Student: The target is a hemerythrin-like domain-containing protein from the Sinorhizobium/Ensifer group, possibly just one domain of it, and the design is a 92-residue minibinder.

Target sequence: MQQQFSEHHELGQAYRELLSLCDRLETLADSIPRRIDLTSCRVIMTELPEKLRRVHALEEKILFPAVEDRRATDDRDALIARLRAEHDQDERAAAELVHVLKAVLDNRASLSWDAIGYMLRGFFETVRRHVATERLLLWRHA

Starting binder: NEALEKAREAVDKMEEMVDNGDFDVDELFEYADILEENLNSSAAKYAVLFIFLRIYFKMDDLDDPEVQEEFREEMKELFEEIREYIEEEENQ

Computed backbone of the complex, before any changes:
């Protein structure tokens, strides 16, 4: 009980874990086609969907209610709807990325290395923007 | 109210830290935990949440003077908002 982290710590830690996976994605994107770190691919495939969903669940539990309490009703509903759509879009992108990495590991990839690199970079740049930049700005729009 | 006094002391300590360039993350979290434990209004919880997020997002870069200045300014805005909530609670 006394060693249990608060919800604010839980959310903050979940964000940092997701951003750490973005760092792994960037390293992978920088290394292809020259070298593919199979361990990193497996870590990403195993952890990315879970860590992303955990961030989204904690945001819905902690962040969305805080936003709702602070904003006017009409603005609140539109903002929350946009954030939920963003969650759906990012989760679908993560699933596609995992599918592509699985094909790479199975030596069945049909995408070019340039296309795979573009997909990796688009994903981690999007997540970094959503988490590290846009969340910090929510306070100022209250 | 003893809770509000603890919260005010924590805000004062955190502001003293950032003003003096003392960016000890563990100590900042100790005071942030005190704010979370002692402030219960929905509006105060919103400001305290963003104190935690600011620390978590900046903590690896707090040796950079430009990051320090931005962090100081952003944290002081949150401290001012928290002080307003404390004053409102004291007047009820």
């Amino acid at each position: 009980m006394q060693q249990q982290f608060s919800e604010h710590h839980e959310l903050g830690q979940a964000y940092r874990e997701l951003l750490s996976l973005c760092d792994r994605l960037e390293t992978l994107a920088d290394s292809i086609p020259r070298r593919i770190d199979l361990t990193s691919c497996r870590v990403i495939m195993t952890e990315l969907p879970e860590k992303l969903r955990r961030v989204h669940a904690l945001e819905e539990k902690i962040l969305f209610p805080a936003v709702e309490d602070r904003r006017a009703t009409d603005d609140r509903d539109a903002l929350i709807a946009r954030l939920r759509a963003e969650h759906d879009q990012d989760e679908r992108a993560a699933a596609e990325l995992v599918h592509v990495l699985k094909a790479v590991l199975d030596n069945r990839a049909s995408l070019s290395w340039d296309a795979i690199g573009y997909m990796l970079r688009g994903f981690f740049e999007t997540v970094r923007r959503h988490v590290a930049t846009e969340r910090l700005l929510l306070w100022r729009h209250a | 109210n003893e809770a509000l006094e603890k919260a005010r002391e924590a805000v004062d300590k955190m502001e003293e830290m950032v003003d003096n360039g003392d960016f000890d993350v563990d100590e900042l979290f100790e005071y942030a935990d005190i704010l979370e434990e002692n402030l219960n209004s929905s509006a105060a919880k919103y400001a305290v949440l963003f104190i935690f997020l600011r620390i978590y997002f900046k903590m690896d870069d707090l040796d950079d003077p430009e990051v320090q200045e931005e962090f100081r300014e952003e944290m002081k805005e949150l401290f001012e908002e928290i002080r307003e909530y404390i004053e409102e609670e004291e007047n009820q």

Where on the target does it sit?

Tutor: On a helical surface that includes target H8, H9, Y15 and R16, the stretch from I62 to R70, and L136, W139 and R140. Binder helix 3 supplies most of the contacts, helped by helices 2 and 4. Every structure and effect here is computed, with outcomes judged by how a structure prediction rates the interface, and none is measured.

Student: What does the first step, D33E in binder helix 2, do?

Tutor: It is predicted to impair binding severely. Binder D33 hydrogen-bonds to target H9, and with glutamate no reliable complex emerges. The charge is unchanged, so the extra length may suit this starting design poorly.

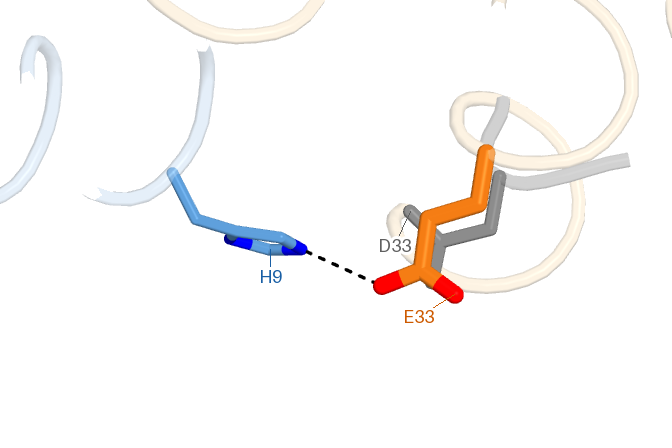
Binder edit D33E beside target H9, with the old side chain gray, the new one orange and target residues blue. Here and below, any dashes link polar atoms that lie close in one sampled model; only those that persist from model to model count as bonds in the text.

Student: And M59Q, at the end of helix 3?

Tutor: The predicted effect is strongly negative. Binder M59 lies against target R16, while the glutamine variant has no dependable placement. Methionine may offer a nonpolar surface for arginine's long side chain that an amide cannot match.

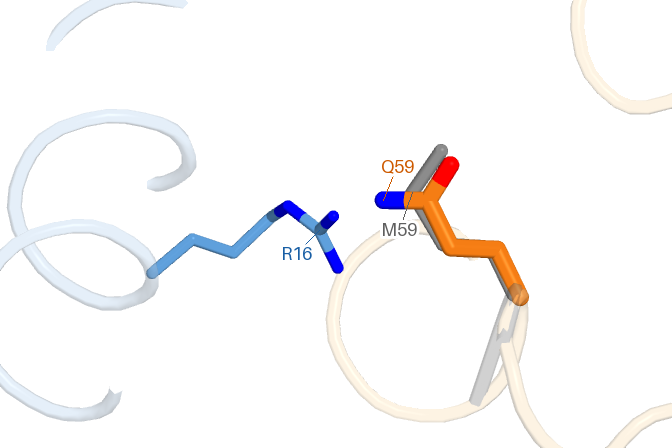
M59Q near target R16, with the variant laid onto the earlier design's pose.

Student: How does L49F, in the middle of that helix, fare?

Tutor: It is predicted to impair binding greatly. Binder L49 nestles against target H8, I62 and L63, and phenylalanine leaves the docking uncertain. Both side chains are hydrophobic, so the ring's size or shape is the likely difficulty.

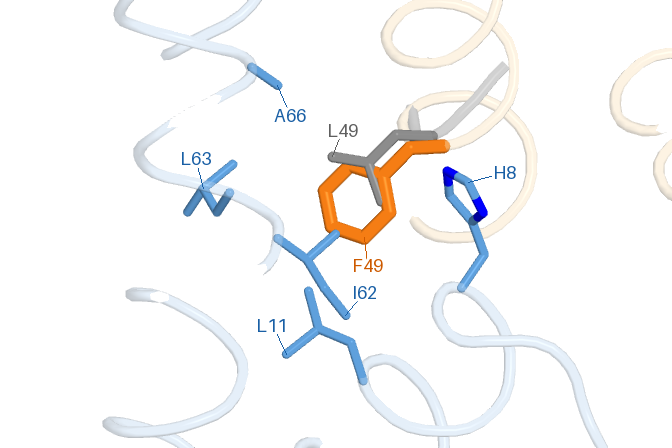
L49F overlaid on the earlier pose, among target H8, L11, I62, L63 and A66.

Student: What about F57P, also in helix 3?

Tutor: The predicted effect is large and negative. Binder F57 covers a mostly nonpolar patch of target Y15, L19, V131, A132 and L136. No convincing complex forms with proline, which removes the ring and may also distort the helix.

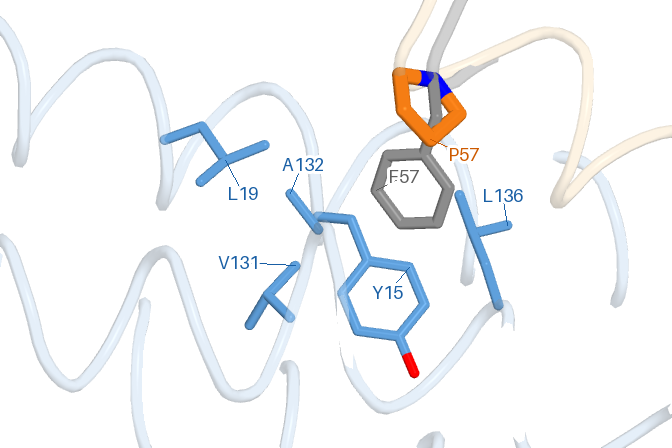
F57P overlaid on the earlier pose, with target Y15, L19, V131, A132 and L136.

Student: And F57R at the same position?

Tutor: This too is predicted to impair binding sharply, again with no trustworthy pose. Arginine is large and comfortable in a helix, but brings charge to that oily patch. The two variants together suggest a need for hydrophobic bulk.

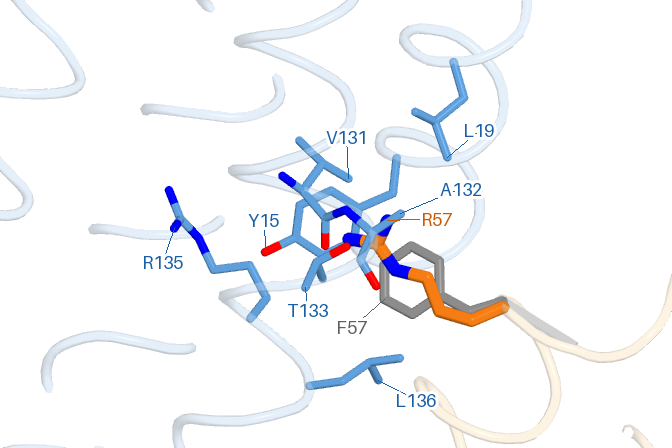
F57R overlaid on the earlier pose, near target Y15, L19, V131, R135 and L136.

Student: What happens next door with Y56F?

Tutor: Its predicted effect is strongly negative. Binder Y56 lies along target H9, G12, Q13 and R16, hydrogen-bonding to H9 through its side chain and to R16 through its backbone. Phenylalanine lacks only the hydroxyl, yet the placement becomes unreliable, which points to the H9 bond as important.

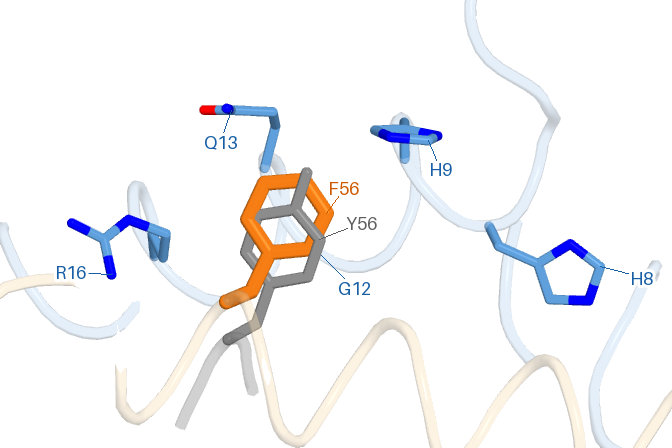
Y56F with target H8, H9, G12, Q13 and R16.

Student: What about F52V, a turn earlier in helix 3?

Tutor: It is predicted to improve binding. Binder F52 touches target H8 and H9, whereas valine touches only H8. Binder E36 loses its hold on target S6 and H8, but binder Y46 gains target P65 and D69, and binder A47 reaches target W139. The smaller side chain may let the helix settle more favorably. This becomes the best design so far, and later edits build on it.

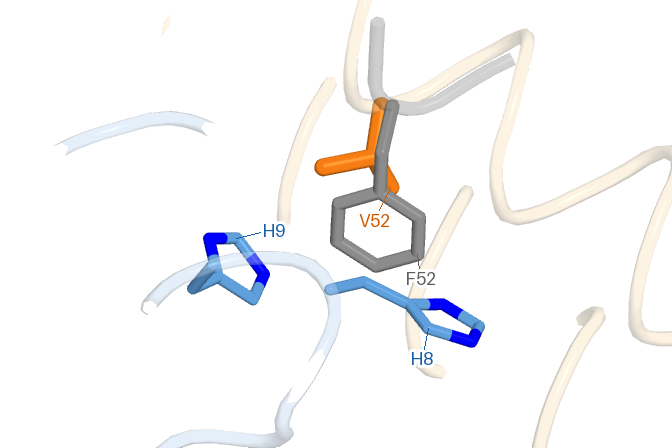
F52V beside target H8 and H9.

Student: How does Y46F, earlier in helix 3, compare with that?

Tutor: The predicted effect is about neutral. Binder Y46 rests on target P65, A66, D69 and W139. Phenylalanine keeps A66 and W139 and shifts toward V67, R70, L138 and A142, while binder E81 loses its salt bridge to R70. The exchanges seem to balance, and Y46 stays.

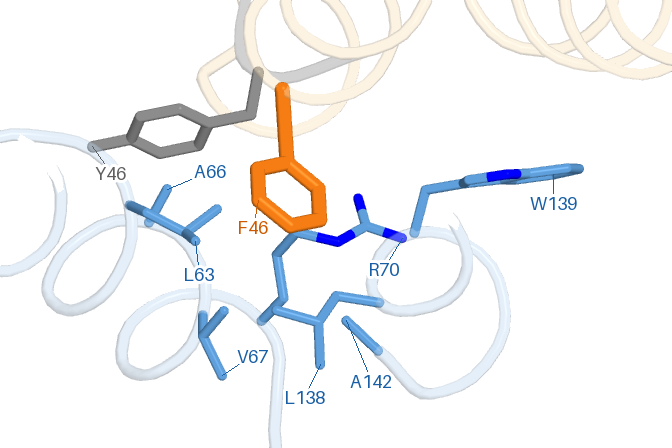
Y46F with target A66, V67, R70, L138, W139 and A142.

Student: And F50E, in the same helix?

Tutor: It is predicted to impair binding. Binder F50 sits against target L63, L136 and W139, and glutamate trades that packing for a salt bridge to target R135. Binder Y46 and A47 also lose contacts. The new charge pair apparently cannot repay the lost hydrophobic surface.

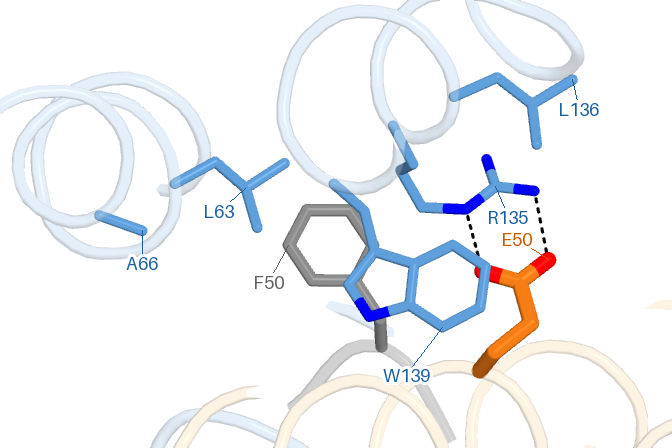
F50E among target L63, A66, R135, L136 and W139.

Student: Back in helix 2, what does F29V do?

Tutor: The predicted effect is heavily negative. Binder F29 leans on target H9, and with valine the binder finds no clear position. Valine may be too short to reach the histidine, or may support helix 2 less well.

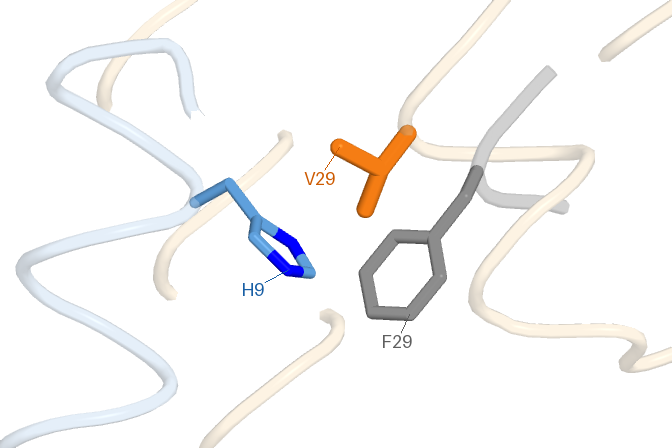
F29V beside target H9.

Student: What about E81G in helix 4?

Tutor: It is predicted to impair binding substantially. Binder E81 forms a salt bridge with target R70 and both hydrogen-bonds to and rests against W139. Glycine keeps no lasting contact with the target, and its flexibility may loosen the helix too.

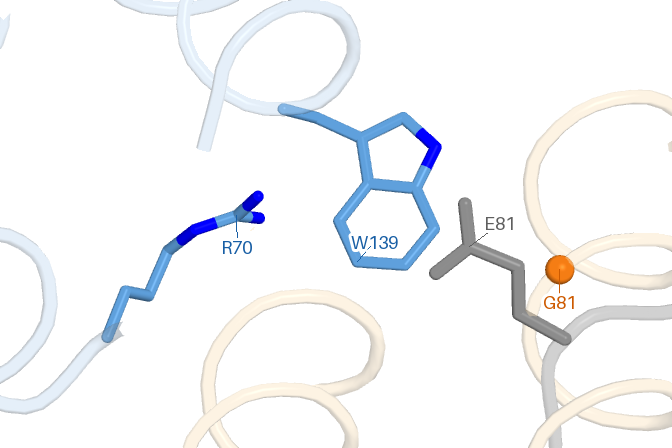
E81G with target R70 and W139.

Student: And A47L in helix 3?

Tutor: A large negative effect is predicted. Leucine touches target W139 just as alanine does, but binder Y46 loses target P65 and D69, and binder L49 loses target I62. The added bulk plausibly nudges the helix out of its seat.

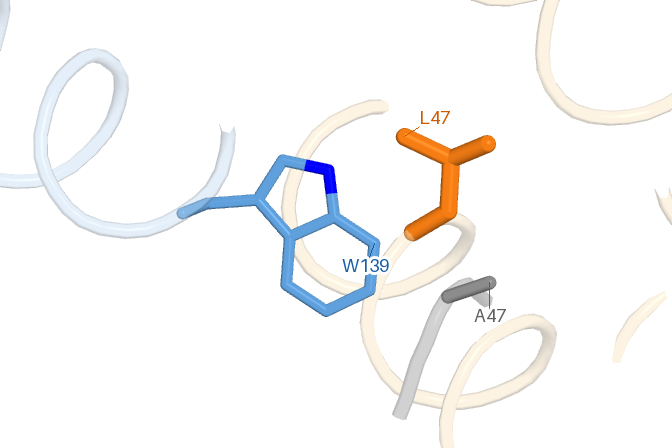
A47L beside target W139.

Student: Returning to helix 4, how does E81L do?

Tutor: The predicted effect is negative, though milder than with glycine. Leucine still lies against target W139 but cannot make the hydrogen bond or the R70 salt bridge. Binder E37 picks up target Q2, while binder A47 loses W139. Packing seems to supply only part of what glutamate offers.

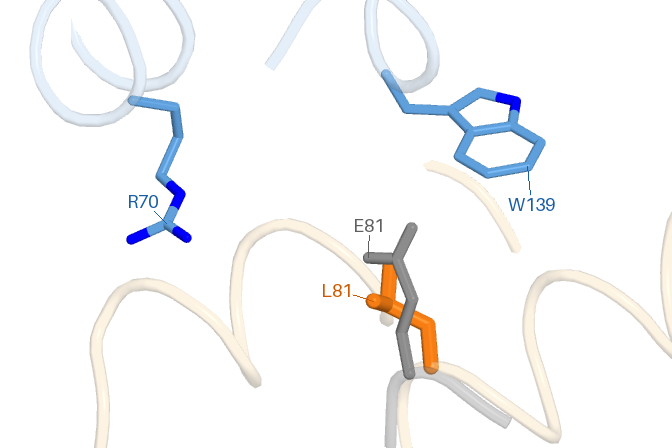
E81L with target R70 and W139.

Student: What does F50H do in helix 3?

Tutor: It is predicted to impair binding greatly. Where phenylalanine fits against target L63, L136 and W139, histidine only grazes L136 and R140, and the binder shifts. As with glutamate, a more polar side chain appears ill suited to this patch, even one with a ring.

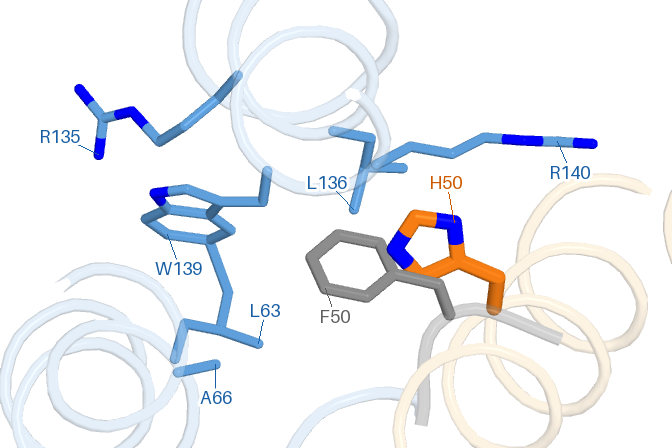
F50H near target L63, R135, L136, W139 and R140.

Student: And its neighbor, with L49I?

Tutor: The predicted effect is strongly negative. Binder L49 now contacts target H8 and I62, and isoleucine keeps only H8. Binder Y46 and A47 also come off target W139, and binder R54 off target L136. Isoleucine matches leucine's size but branches nearer the backbone, so, taken with L49F, this suggests that shape matters closely here.

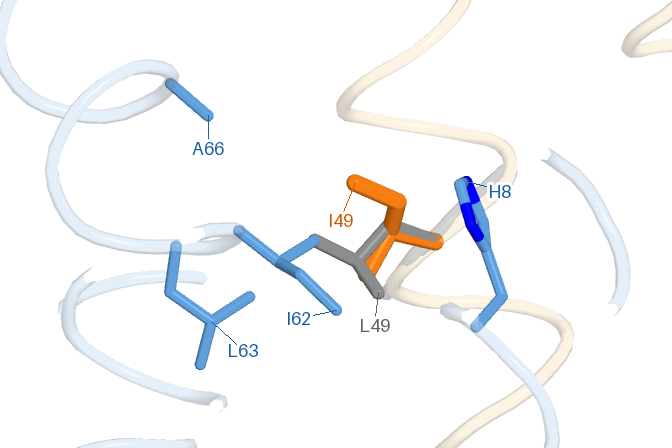
L49I among target H8, I62, L63 and A66.

Student: What about A47P, in the same helix?

Tutor: Predicted binding is essentially unchanged. Proline gives up alanine's contact with target W139, and binder Y46 moves from target P65 and D69 toward R70 and L138. Being compact, proline may avoid the crowding suspected for leucine, though the contacts do not explain why the helix tolerates it. A47 stays.

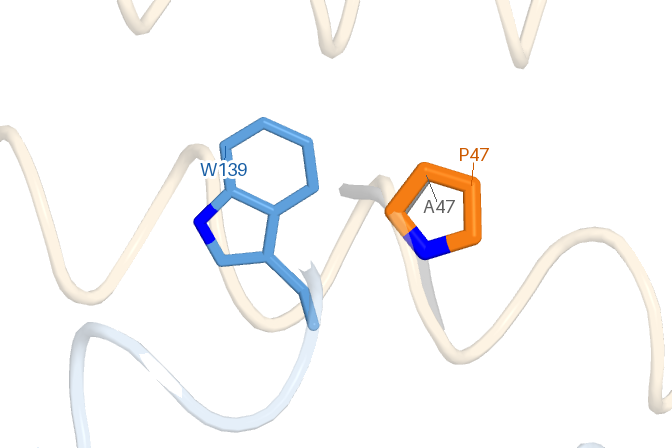
A47P beside target W139.

Student: How does D33Q in helix 2 fare?

Tutor: The predicted effect is positive. Aspartate's hydrogen bond to target H9 gives way to glutamine resting on target F5, and binder A32, E36 and V48 gather around that ring too. Covering F5 probably outweighs the lost bond. The best design so far now carries F52V and D33Q.

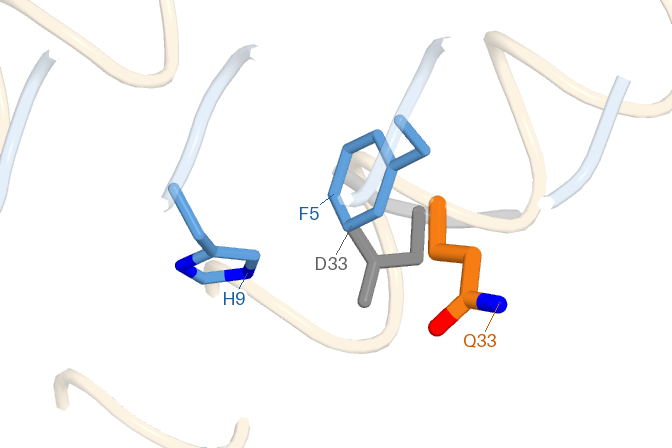
D33Q with target F5 and H9.

Student: On that design, what does Y46F do?

Tutor: Again, no real change in binding is predicted. The ring keeps target A66 and W139, exchanging P65 and D69 for V67, R70 and L138. Binder E77 and E81 gain packing on W139, while binder V48 loses target F5. The hydroxyl looks dispensable in both settings, but with no gain, Y46 stays.

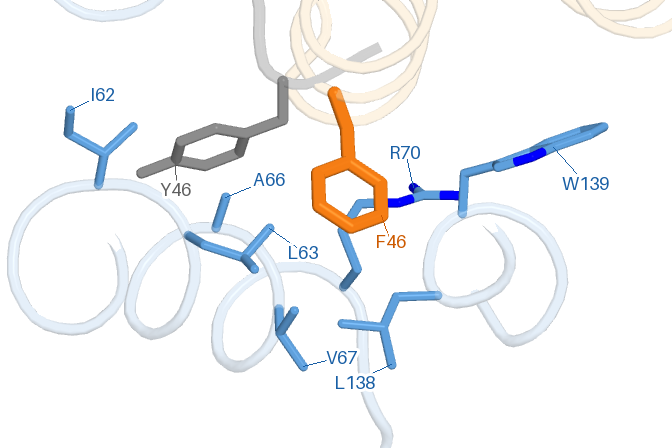
Y46F with target A66, V67, R70, L138 and W139.

Student: And Q33E in helix 2?

Tutor: The predicted effect is negligible, so Q33 stays. Glutamate lies on target F5 as glutamine does, which suggests that reach matters more than charge. Yet glutamate here was strongly unfavorable in the first step, and the two variants differ only at binder position 52. The longer side chain therefore seems useful only once F52 has become valine.

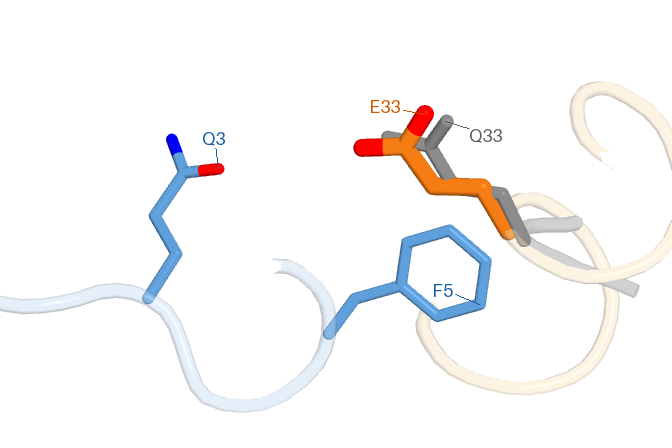
Q33E near target Q3 and F5.

Student: Which design is best overall?

Tutor: The one with F52V and D33Q. It is predicted to improve binding greatly over the start, and its modelled interface is confident.

Final binder: NEALEKAREAVDKMEEMVDNGDFDVDELFEYAQILEENLNSSAAKYAVLFIVLRIYFKMDDLDDPEVQEEFREEMKELFEEIREYIEEEENQ

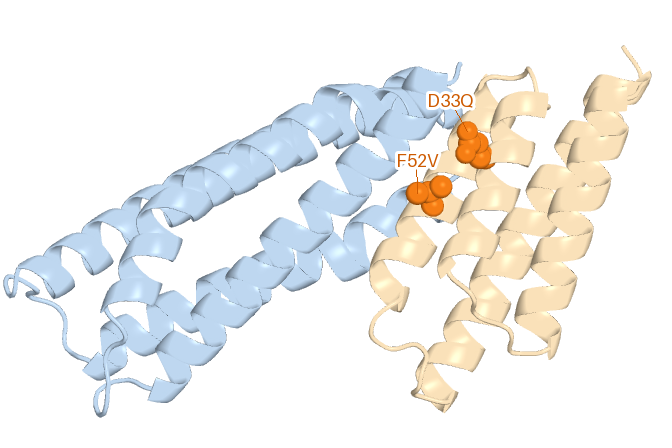
The whole final complex, with the target pale blue, the binder pale orange and the side chains that differ from the start as orange spheres.

Student: So what does this target want from a binder?

Tutor: The predictions favor a hydrophobic face on binder helix 3, with leucine at 49 against target H8 and I62, phenylalanine at 50 against L63, L136 and W139, and phenylalanine at 57 against Y15, V131 and L136. Position 46 accepts tyrosine or phenylalanine, while 47 and 52 do better with compact side chains.

Around that face, they favor binder F29 and the hydroxyl-bearing Y56 at target H9, binder M59 along target R16, and binder E81 pairing with target R70 and W139. With valine at 52, glutamine or glutamate at 33 helps cover target F5.

They disfavor polar or charged replacements at 50 and 57, proline at 57, extra bulk at 47, a reshaped side chain at 49, a shortened one at 29, and any loss of the polar contacts made by 56 and 81.